User: How can a small protein grip a site that combines an exposed strand edge, greasy helix surfaces and scattered charges? The target is a PfkB family carbohydrate kinase from Bacillales, and the binder is a 63-residue minibinder.

Target sequence: MTVIFDPNLRRKLWTEDKARRILTEQSGLADIVLPGVAEGEFLFGTSDIKEIGQSFLGLGANLAIVKLGAKGAHYFSGSENARVPGFKVERVIDPIGAGDAFAAGFITGLIENLPLKDAVVRANGFGAMVTLVKGDVEGLPERMELEQFIGQASFEDVQR

Starting binder: MPRLRVYLIGTDGRFAKRYAEQYAEAAEAEVVVLGFRPPRPGETEREFVEATRRRLRRLLRRR

Co-folded model of the target and the binder:
Amino acid sequence: MTVIFDPNLRRKLWTEDKARRILTEQSGLADIVLPGVAEGEFLFGTSDIKEIGQSFLGLGANLAIVKLGAKGAHYFSGSENARVPGFKVERVIDPIGAGDAFAAGFITGLIENLPLKDAVVRANGFGAMVTLVKGDVEGLPERMELEQFIGQASFEDVQR
Amino acid sequence: MPRLRVYLIGTDGRFAKRYAEQYAEAAEAEVVVLGFRPPRPGETEREFVEATRRRLRRLLRRR
């Protein structure tokens, strides 16, 4: 069994001190955490991606995948860390759900036993494609469309 | 093919459910998605985390 925690910082639900305690303790229940930079900044007071990833490992996760938005993601395991570039999209229609779609893509990679890097590539692809549709789950791309998108897309990269 | 159980905490999980179920069905795997809930009135952070632990323990024991 694998427990995956995607922190979804919702300050409206908790005071800041309660939110920090809850997110910290729930991160300790998980094998894998999928935080954004904002959650790392909130919990640890730093925007340094490597410090954020290492701090989540320090809470007890075996794998931390720090989501970088359009820049992709950076994963941290006790044996390695690496940046995985995001997919280039020309126009974001609706950013809502991109984080949940990222988690979905990563989970599908685990189900199919993809290498970690490839699971994160798929997660980035799912997150990117969801921003191209408005709103509802019914408008989401099917498996074949997602796989075609990943195979044809340009990556966001500082150096290509 | 061994079943894979994946539990997702801290999101509403609707996209994760849509895609994970589709892929899990094809792979003969099992996925359970746990959405984030708001705190109950008067619930402490410790009570909230313990409720989450209790849900995870229950899922581990039952299939």

Reply: It has to satisfy backbone hydrogen bonds and cover nonpolar surface without stranding a charge. All structures and binding effects here come from computation, not measurement.

User: Do arginine in place of Ala24, serine in place of Val49 and lysine in place of Leu60 improve the binder's affinity?

Reply: No, predicted affinity is steady, so the starting design remains the current lead. Lys60 rests on target Met1 as leucine did, Ser49 only grazes target Glu25, and Arg24 finds no lasting partner.

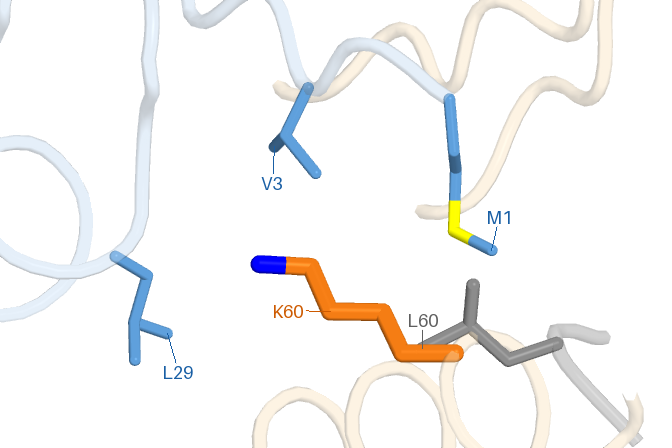
Lysine in place of Leu60 near target Met1, Val3 and Leu29, with the old side chain gray, the new orange and target residues blue. Dashes in these pictures mark polar contacts in a single prediction; the text follows the consensus of the predictions, so the two can differ.

User: Would histidine in place of Phe15, glutamine in place of Arg18, methionine in place of Glu45 and tryptophan in place of Phe48 make a stronger or weaker binder?

Reply: Weaker, by prediction, with no reliable pose. Phe15's nonpolar packing and the salt bridges to target Glu142 and Arg21 may be missed, but no single swap can be blamed.

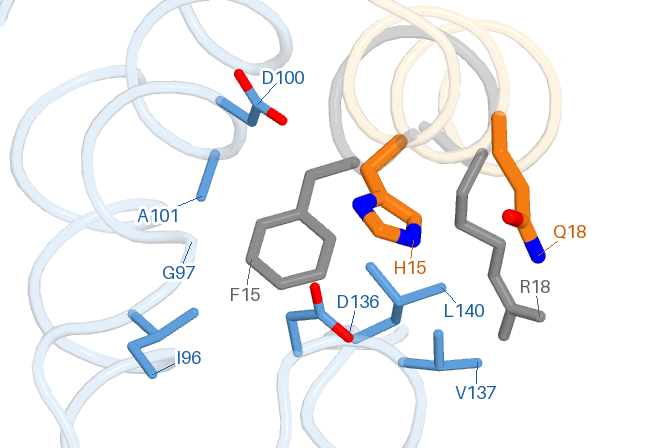
Histidine in place of Phe15 and glutamine in place of Arg18, with target Asp100, Val137 and Leu140.

User: Are isoleucine in place of Phe15 and asparagine in place of Ala27 favourable or unfavourable?

Reply: Favourable in the model, and this becomes the current lead. Ile15 keeps phenylalanine's contacts with target Gly97, Asp100, Ala101 and Leu140 while giving up Val130 and Val137, so a smaller hydrophobe apparently suffices. Asn27 settles against target Ile111, which alanine only brushed. Either swap could be responsible.

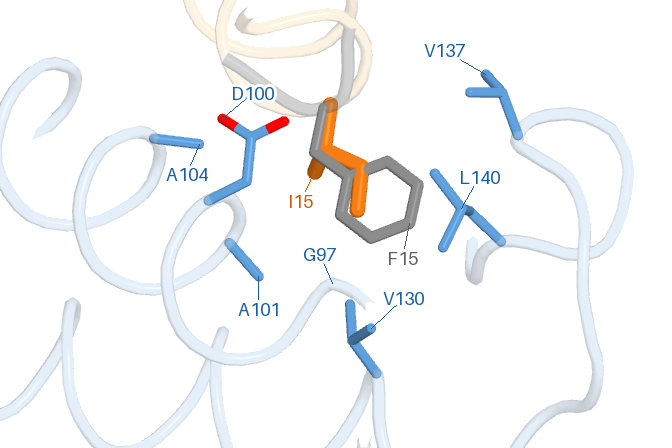
Isoleucine in place of Phe15, with target Gly97, Asp100, Ala101 and Leu140.

User: Do isoleucine in place of Val6, lysine in place of Gly10 and alanine in place of Glu45 hurt binding?

Reply: No, they are predicted to help, and all carry forward. Lys10 reaches target Asp6 and Asp100, forming a salt bridge with Asp6, and its positive charge plausibly suits that acidic patch. Ile6 trades target Ile107 for Leu110. Ala45 loses the salt bridge to target Arg21 but still touches it and Ile22.

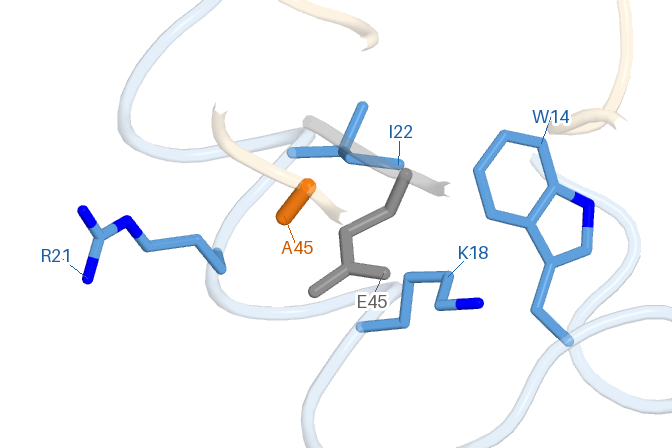
Alanine in place of Glu45, with target Lys18, Arg21 and Ile22.

User: Does tyrosine in place of Ala45 improve affinity?

Reply: No, predicted affinity drops sharply. Tyrosine keeps the contacts with target Arg21 and Ile22 and adds a hydrogen bond to Arg21's backbone, but binder Leu4, Arg18 and Pro39 lose contacts. The bulky ring may disturb how the whole binder sits.

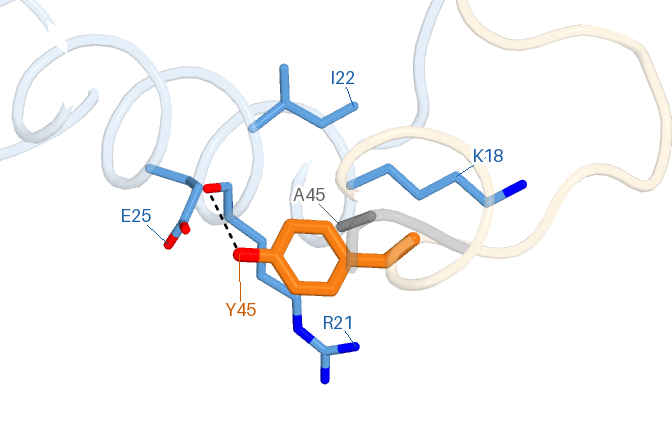
Tyrosine in place of Ala45, with target Arg21, Ile22 and Glu25.

User: With lysine in place of Arg5, leucine in place of Tyr7, glutamate in place of Pro39 and aspartate in place of Glu43, is binding stronger or weaker?

Reply: Much weaker, as modelled. Positions 5 and 7 keep their backbone pairing with the target strand. The binder's loop, however, loses Pro39's packing against target Trp14 and Lys18 and Glu43's hydrogen bond to that lysine, which may be the costlier change.

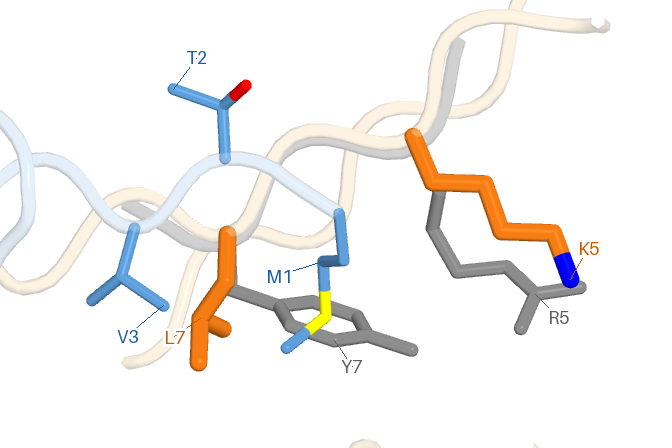
Leucine in place of Tyr7 and lysine in place of Arg5, with target Met1, Thr2 and Val3.

User: Is proline in place of Tyr23 favourable or unfavourable?

Reply: Strongly unfavourable, by prediction. Tyr23, in the binder's first helix, lies against target Thr108, Ile111 and Glu112 and hydrogen-bonds to Arg143. Proline keeps none of this and, lacking a backbone NH, may also distort the helix.

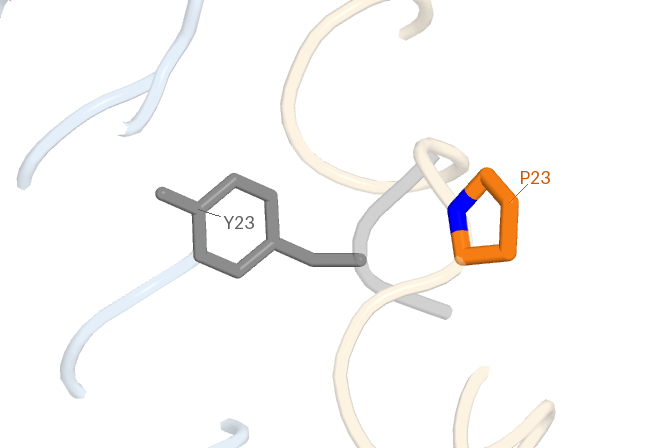
Proline in place of Tyr23, with the old binder laid onto the new pose and no target residue close enough to draw.

User: Does alanine in place of Leu60 hurt binding?

Reply: No, it is predicted to help, and joins the current lead. This second-helix position touches target Met1 either way, and no new contact explains the gain.

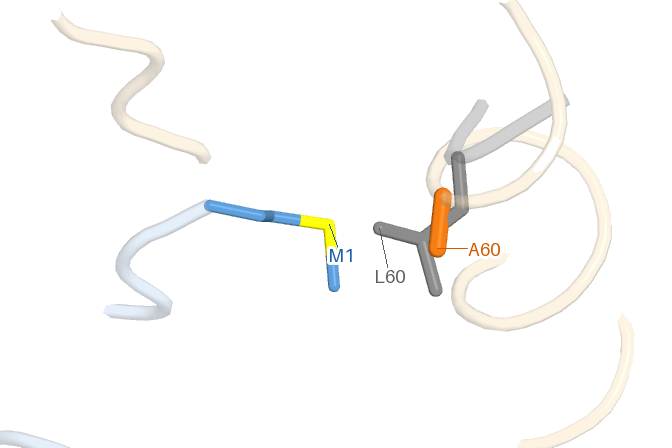
Alanine in place of Leu60, with target Met1.

User: Can you tell me whether tyrosine in place of Ile6 improves affinity?

Reply: It lowers predicted affinity. Tyrosine reaches target Thr2 and Ile111 and hydrogen-bonds to Leu110's backbone, but leaves Ile4, while binder Leu4 loses target Ile111. A compact branched side chain seems to fit this strand position better.

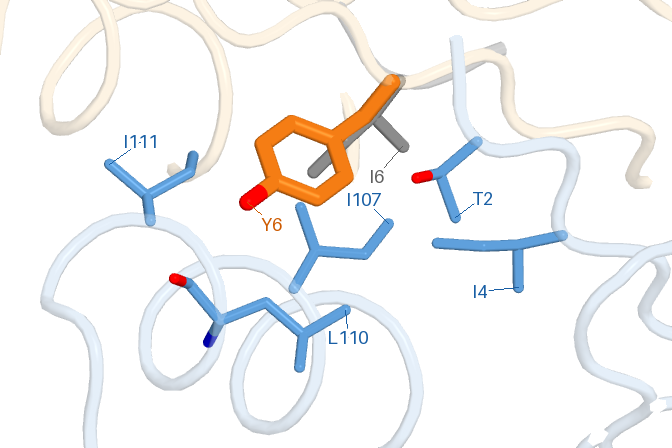
Tyrosine in place of Ile6, with target Thr2, Ile4, Leu110 and Ile111.

User: Would tyrosine in place of Phe48 give a stronger or weaker binder?

Reply: Neither; predicted binding is comparable, and the current lead stands. The ring stays on target Ile22 and adds Trp14, without evident benefit.

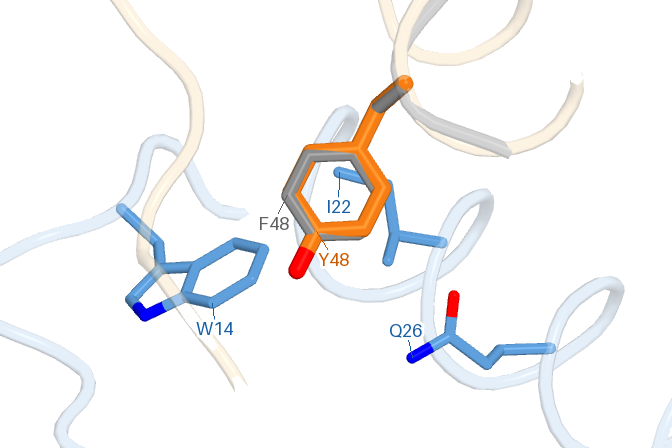
Tyrosine in place of Phe48, with target Trp14, Ile22 and Gln26.

User: Are lysine in place of Thr11, asparagine in place of Arg18, aspartate in place of Ala24 and methionine in place of Ala45 favourable or unfavourable?

Reply: Very unfavourable in the prediction. In the current lead, Arg18 touches target Val137, and Ala45 touches target Arg21 and Ile22. The new design has no trustworthy pose, so contacts cannot explain the drop.

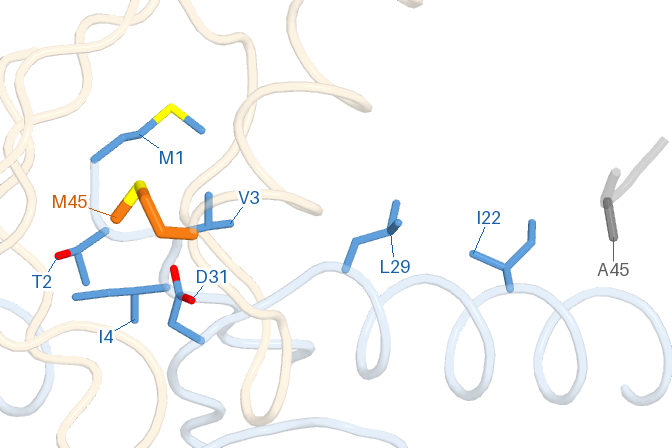
Methionine in place of Ala45, laid onto the earlier design's pose, with target Met1, Ile22 and Leu29.

User: Do glutamate in place of Thr11, glutamate in place of Gln22, methionine in place of Phe36 and tyrosine in place of Phe48 hurt binding?

Reply: No, computed binding improves, making this the current lead. Glu11 gains a salt bridge to target Arg10 and a hydrogen bond to its backbone. Met36 keeps target Phe5 and exchanges the ring's other contacts for Leu9, while Glu22 only skims target Arg143. Binder Tyr23 gains hydrogen bonds to target Arg143 and Glu147. Tyr48 was neutral alone, so the gain probably involves the other swaps.

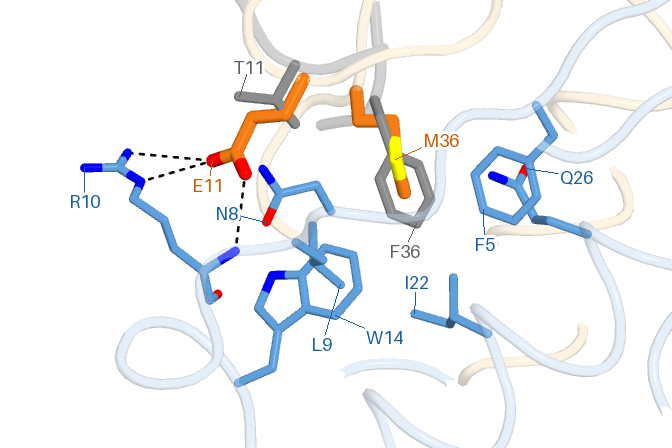
Methionine in place of Phe36 and glutamate in place of Thr11, with target Phe5, Leu9 and Arg10.

User: Does affinity improve with glycine in place of Tyr7, asparagine in place of Ile9 and leucine in place of Val49?

Reply: No, predicted affinity drops. The binder shifts, and positions 7 and 9 lose their backbone bonds to target Thr2, Ile4 and Asp6. Glycine and asparagine are poor strand formers, which may undo the pairing. Leu49 still touches target Ile22 and Glu25, but not Gln26 or Leu29.

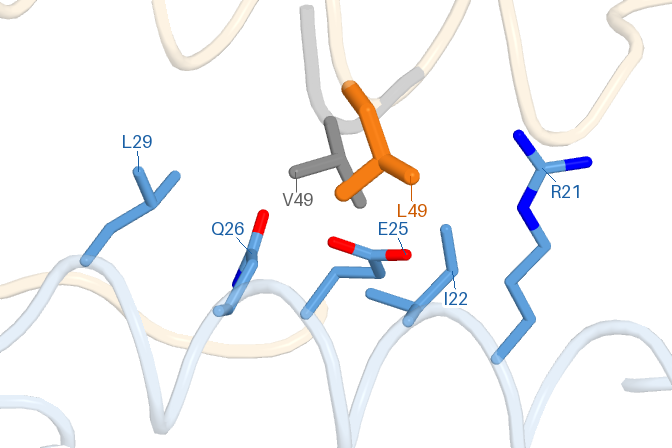
Leucine in place of Val49, with target Ile22, Glu25, Gln26 and Leu29.

User: Would phenylalanine in place of Arg5, histidine in place of Ile6, lysine in place of Ala16 and lysine in place of Arg18 strengthen or weaken binding?

Reply: They are expected to weaken it greatly. The binder repositions, with Phe5 meeting target Thr108, Phe126 and Leu146 instead of pairing with Thr2. Position 6 loses its nonpolar contacts, position 16 its backbone bond to target Asp100, and position 18 its salt bridge to target Glu142.

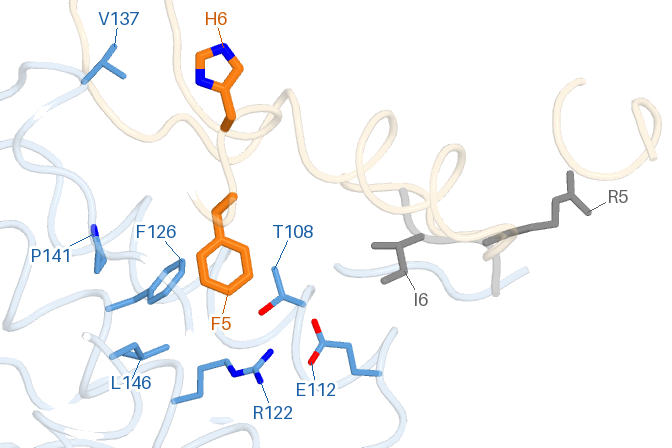
Phenylalanine in place of Arg5 and histidine in place of Ile6, with the old binder laid onto the new pose near target Thr108, Phe126 and Leu146.

User: Is alanine in place of Gly13 favourable or unfavourable?

Reply: Neither; it looks neutral in the model and is not kept. Either loop residue makes only glancing contact with target Asp100.

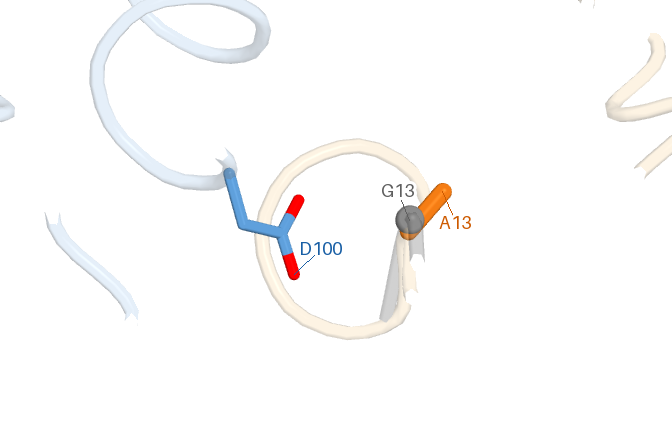
Alanine in place of Gly13, with target Asp100.

User: Does tryptophan in place of Ile9 hurt binding?

Reply: Yes, predicted binding suffers. Strand pairing survives, and the ring adds target Val3, Gln26 and Leu29. However, binder Val49 and Thr52 lose their packing against that leucine and glutamine, suggesting that tryptophan displaces its own neighbours.

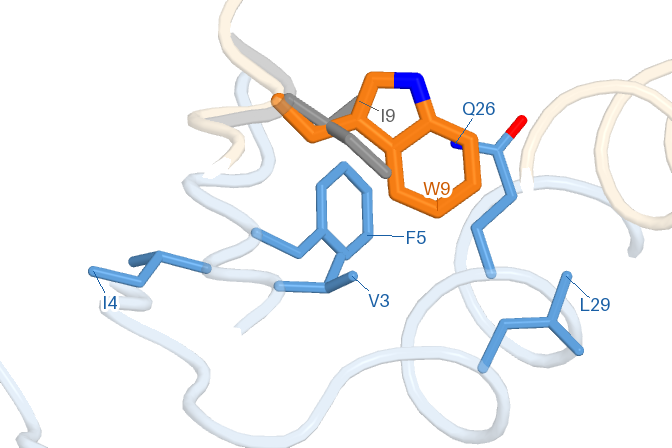
Tryptophan in place of Ile9, with target Val3, Phe5, Gln26 and Leu29.

User: Do histidine in place of Lys10, asparagine in place of Ile15, leucine in place of Ala20 and isoleucine in place of Ala45 improve affinity?

Reply: No, computed affinity falls steeply. His10 and Asn15 hydrogen-bond to target Asp100, but the backbone bonds to it from binder Arg14 and Ala16 disappear. So do the salt bridge to target Asp6 and Ile15's packing against target Gly97, Ala101 and Leu140. Added contacts from Leu20 and Ile45 apparently cannot compensate.

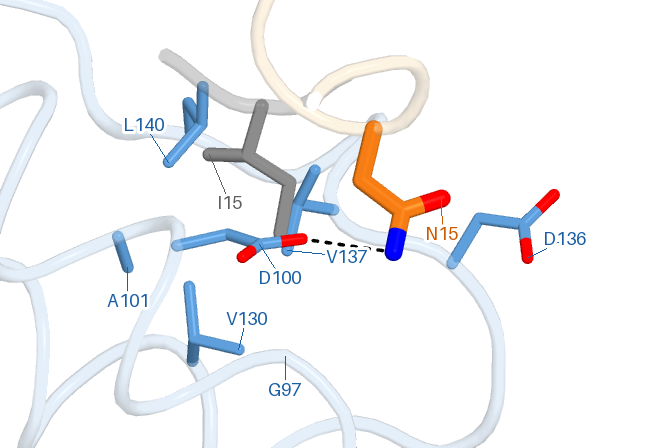
Asparagine in place of Ile15, with target Gly97, Asp100, Val137 and Leu140.

User: With proline in place of Ala45, would you call the binder stronger or weaker?

Reply: Neither; the prediction is comparable, so alanine stays. Proline keeps target Arg21 and Ile22 and adds Lys18. Its compact ring may fit where tyrosine's is too large.

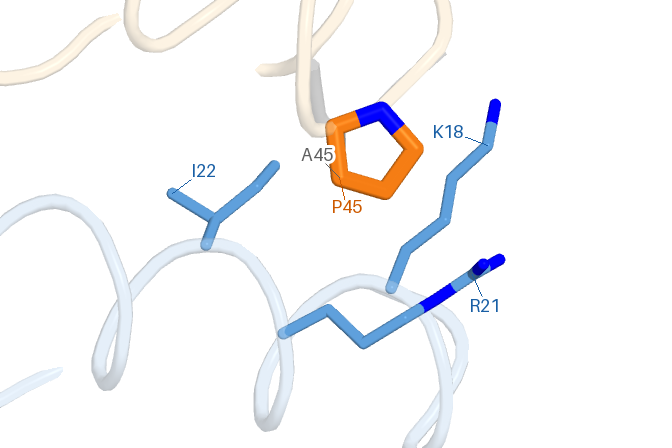
Proline in place of Ala45, with target Lys18, Arg21 and Ile22.

User: Which design is best overall, and what does this target want?

Reply: The current lead is predicted to bind far better than the start, with a confidently modelled interface. It carries Ile6, Lys10, Glu11, Ile15, Glu22, Asn27, Met36, Ala45, Tyr48 and Ala60.

Final binder: MPRLRIYLIKEDGRIAKRYAEEYAEANEAEVVVLGMRPPRPGETAREYVEATRRRLRRLARRR

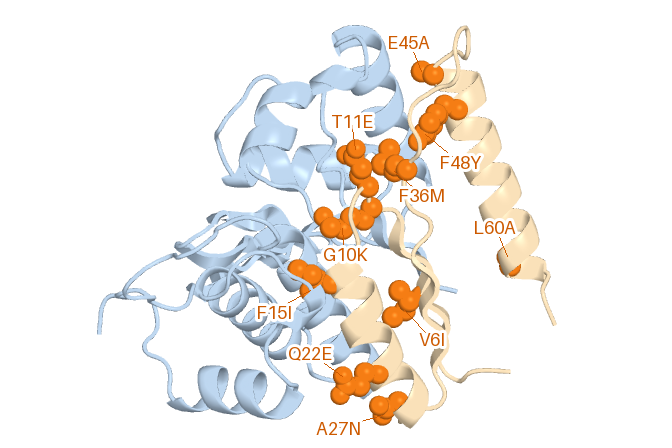
The final complex, with the target pale blue, the binder pale orange and side chains that differ from the start as orange spheres.

The predictions favour a binder strand whose positions 5, 7 and 9 pair with target Thr2, Ile4 and Asp6, with branched hydrophobes at 6 and 9. In the following loop, Lys10 and Glu11 complement target Asp6 and Arg10, though neither is tested alone.

In the first helix, they favour backbone bonds from positions 14 to 16 to target Asp100, a hydrophobe at 15, arginine at 18 facing target Glu142, and tyrosines at 19 and 23 against the target's helices. Of these, only Tyr23 is tested singly. In the second helix, they favour a compact residue at 45, phenylalanine or tyrosine at 48, and alanine at 60.

They disfavour large aromatics at 6, 9 and 45, proline at 23, and probably poor strand formers along the paired edge. An added contact appears to be worth little here if it costs the packing around it.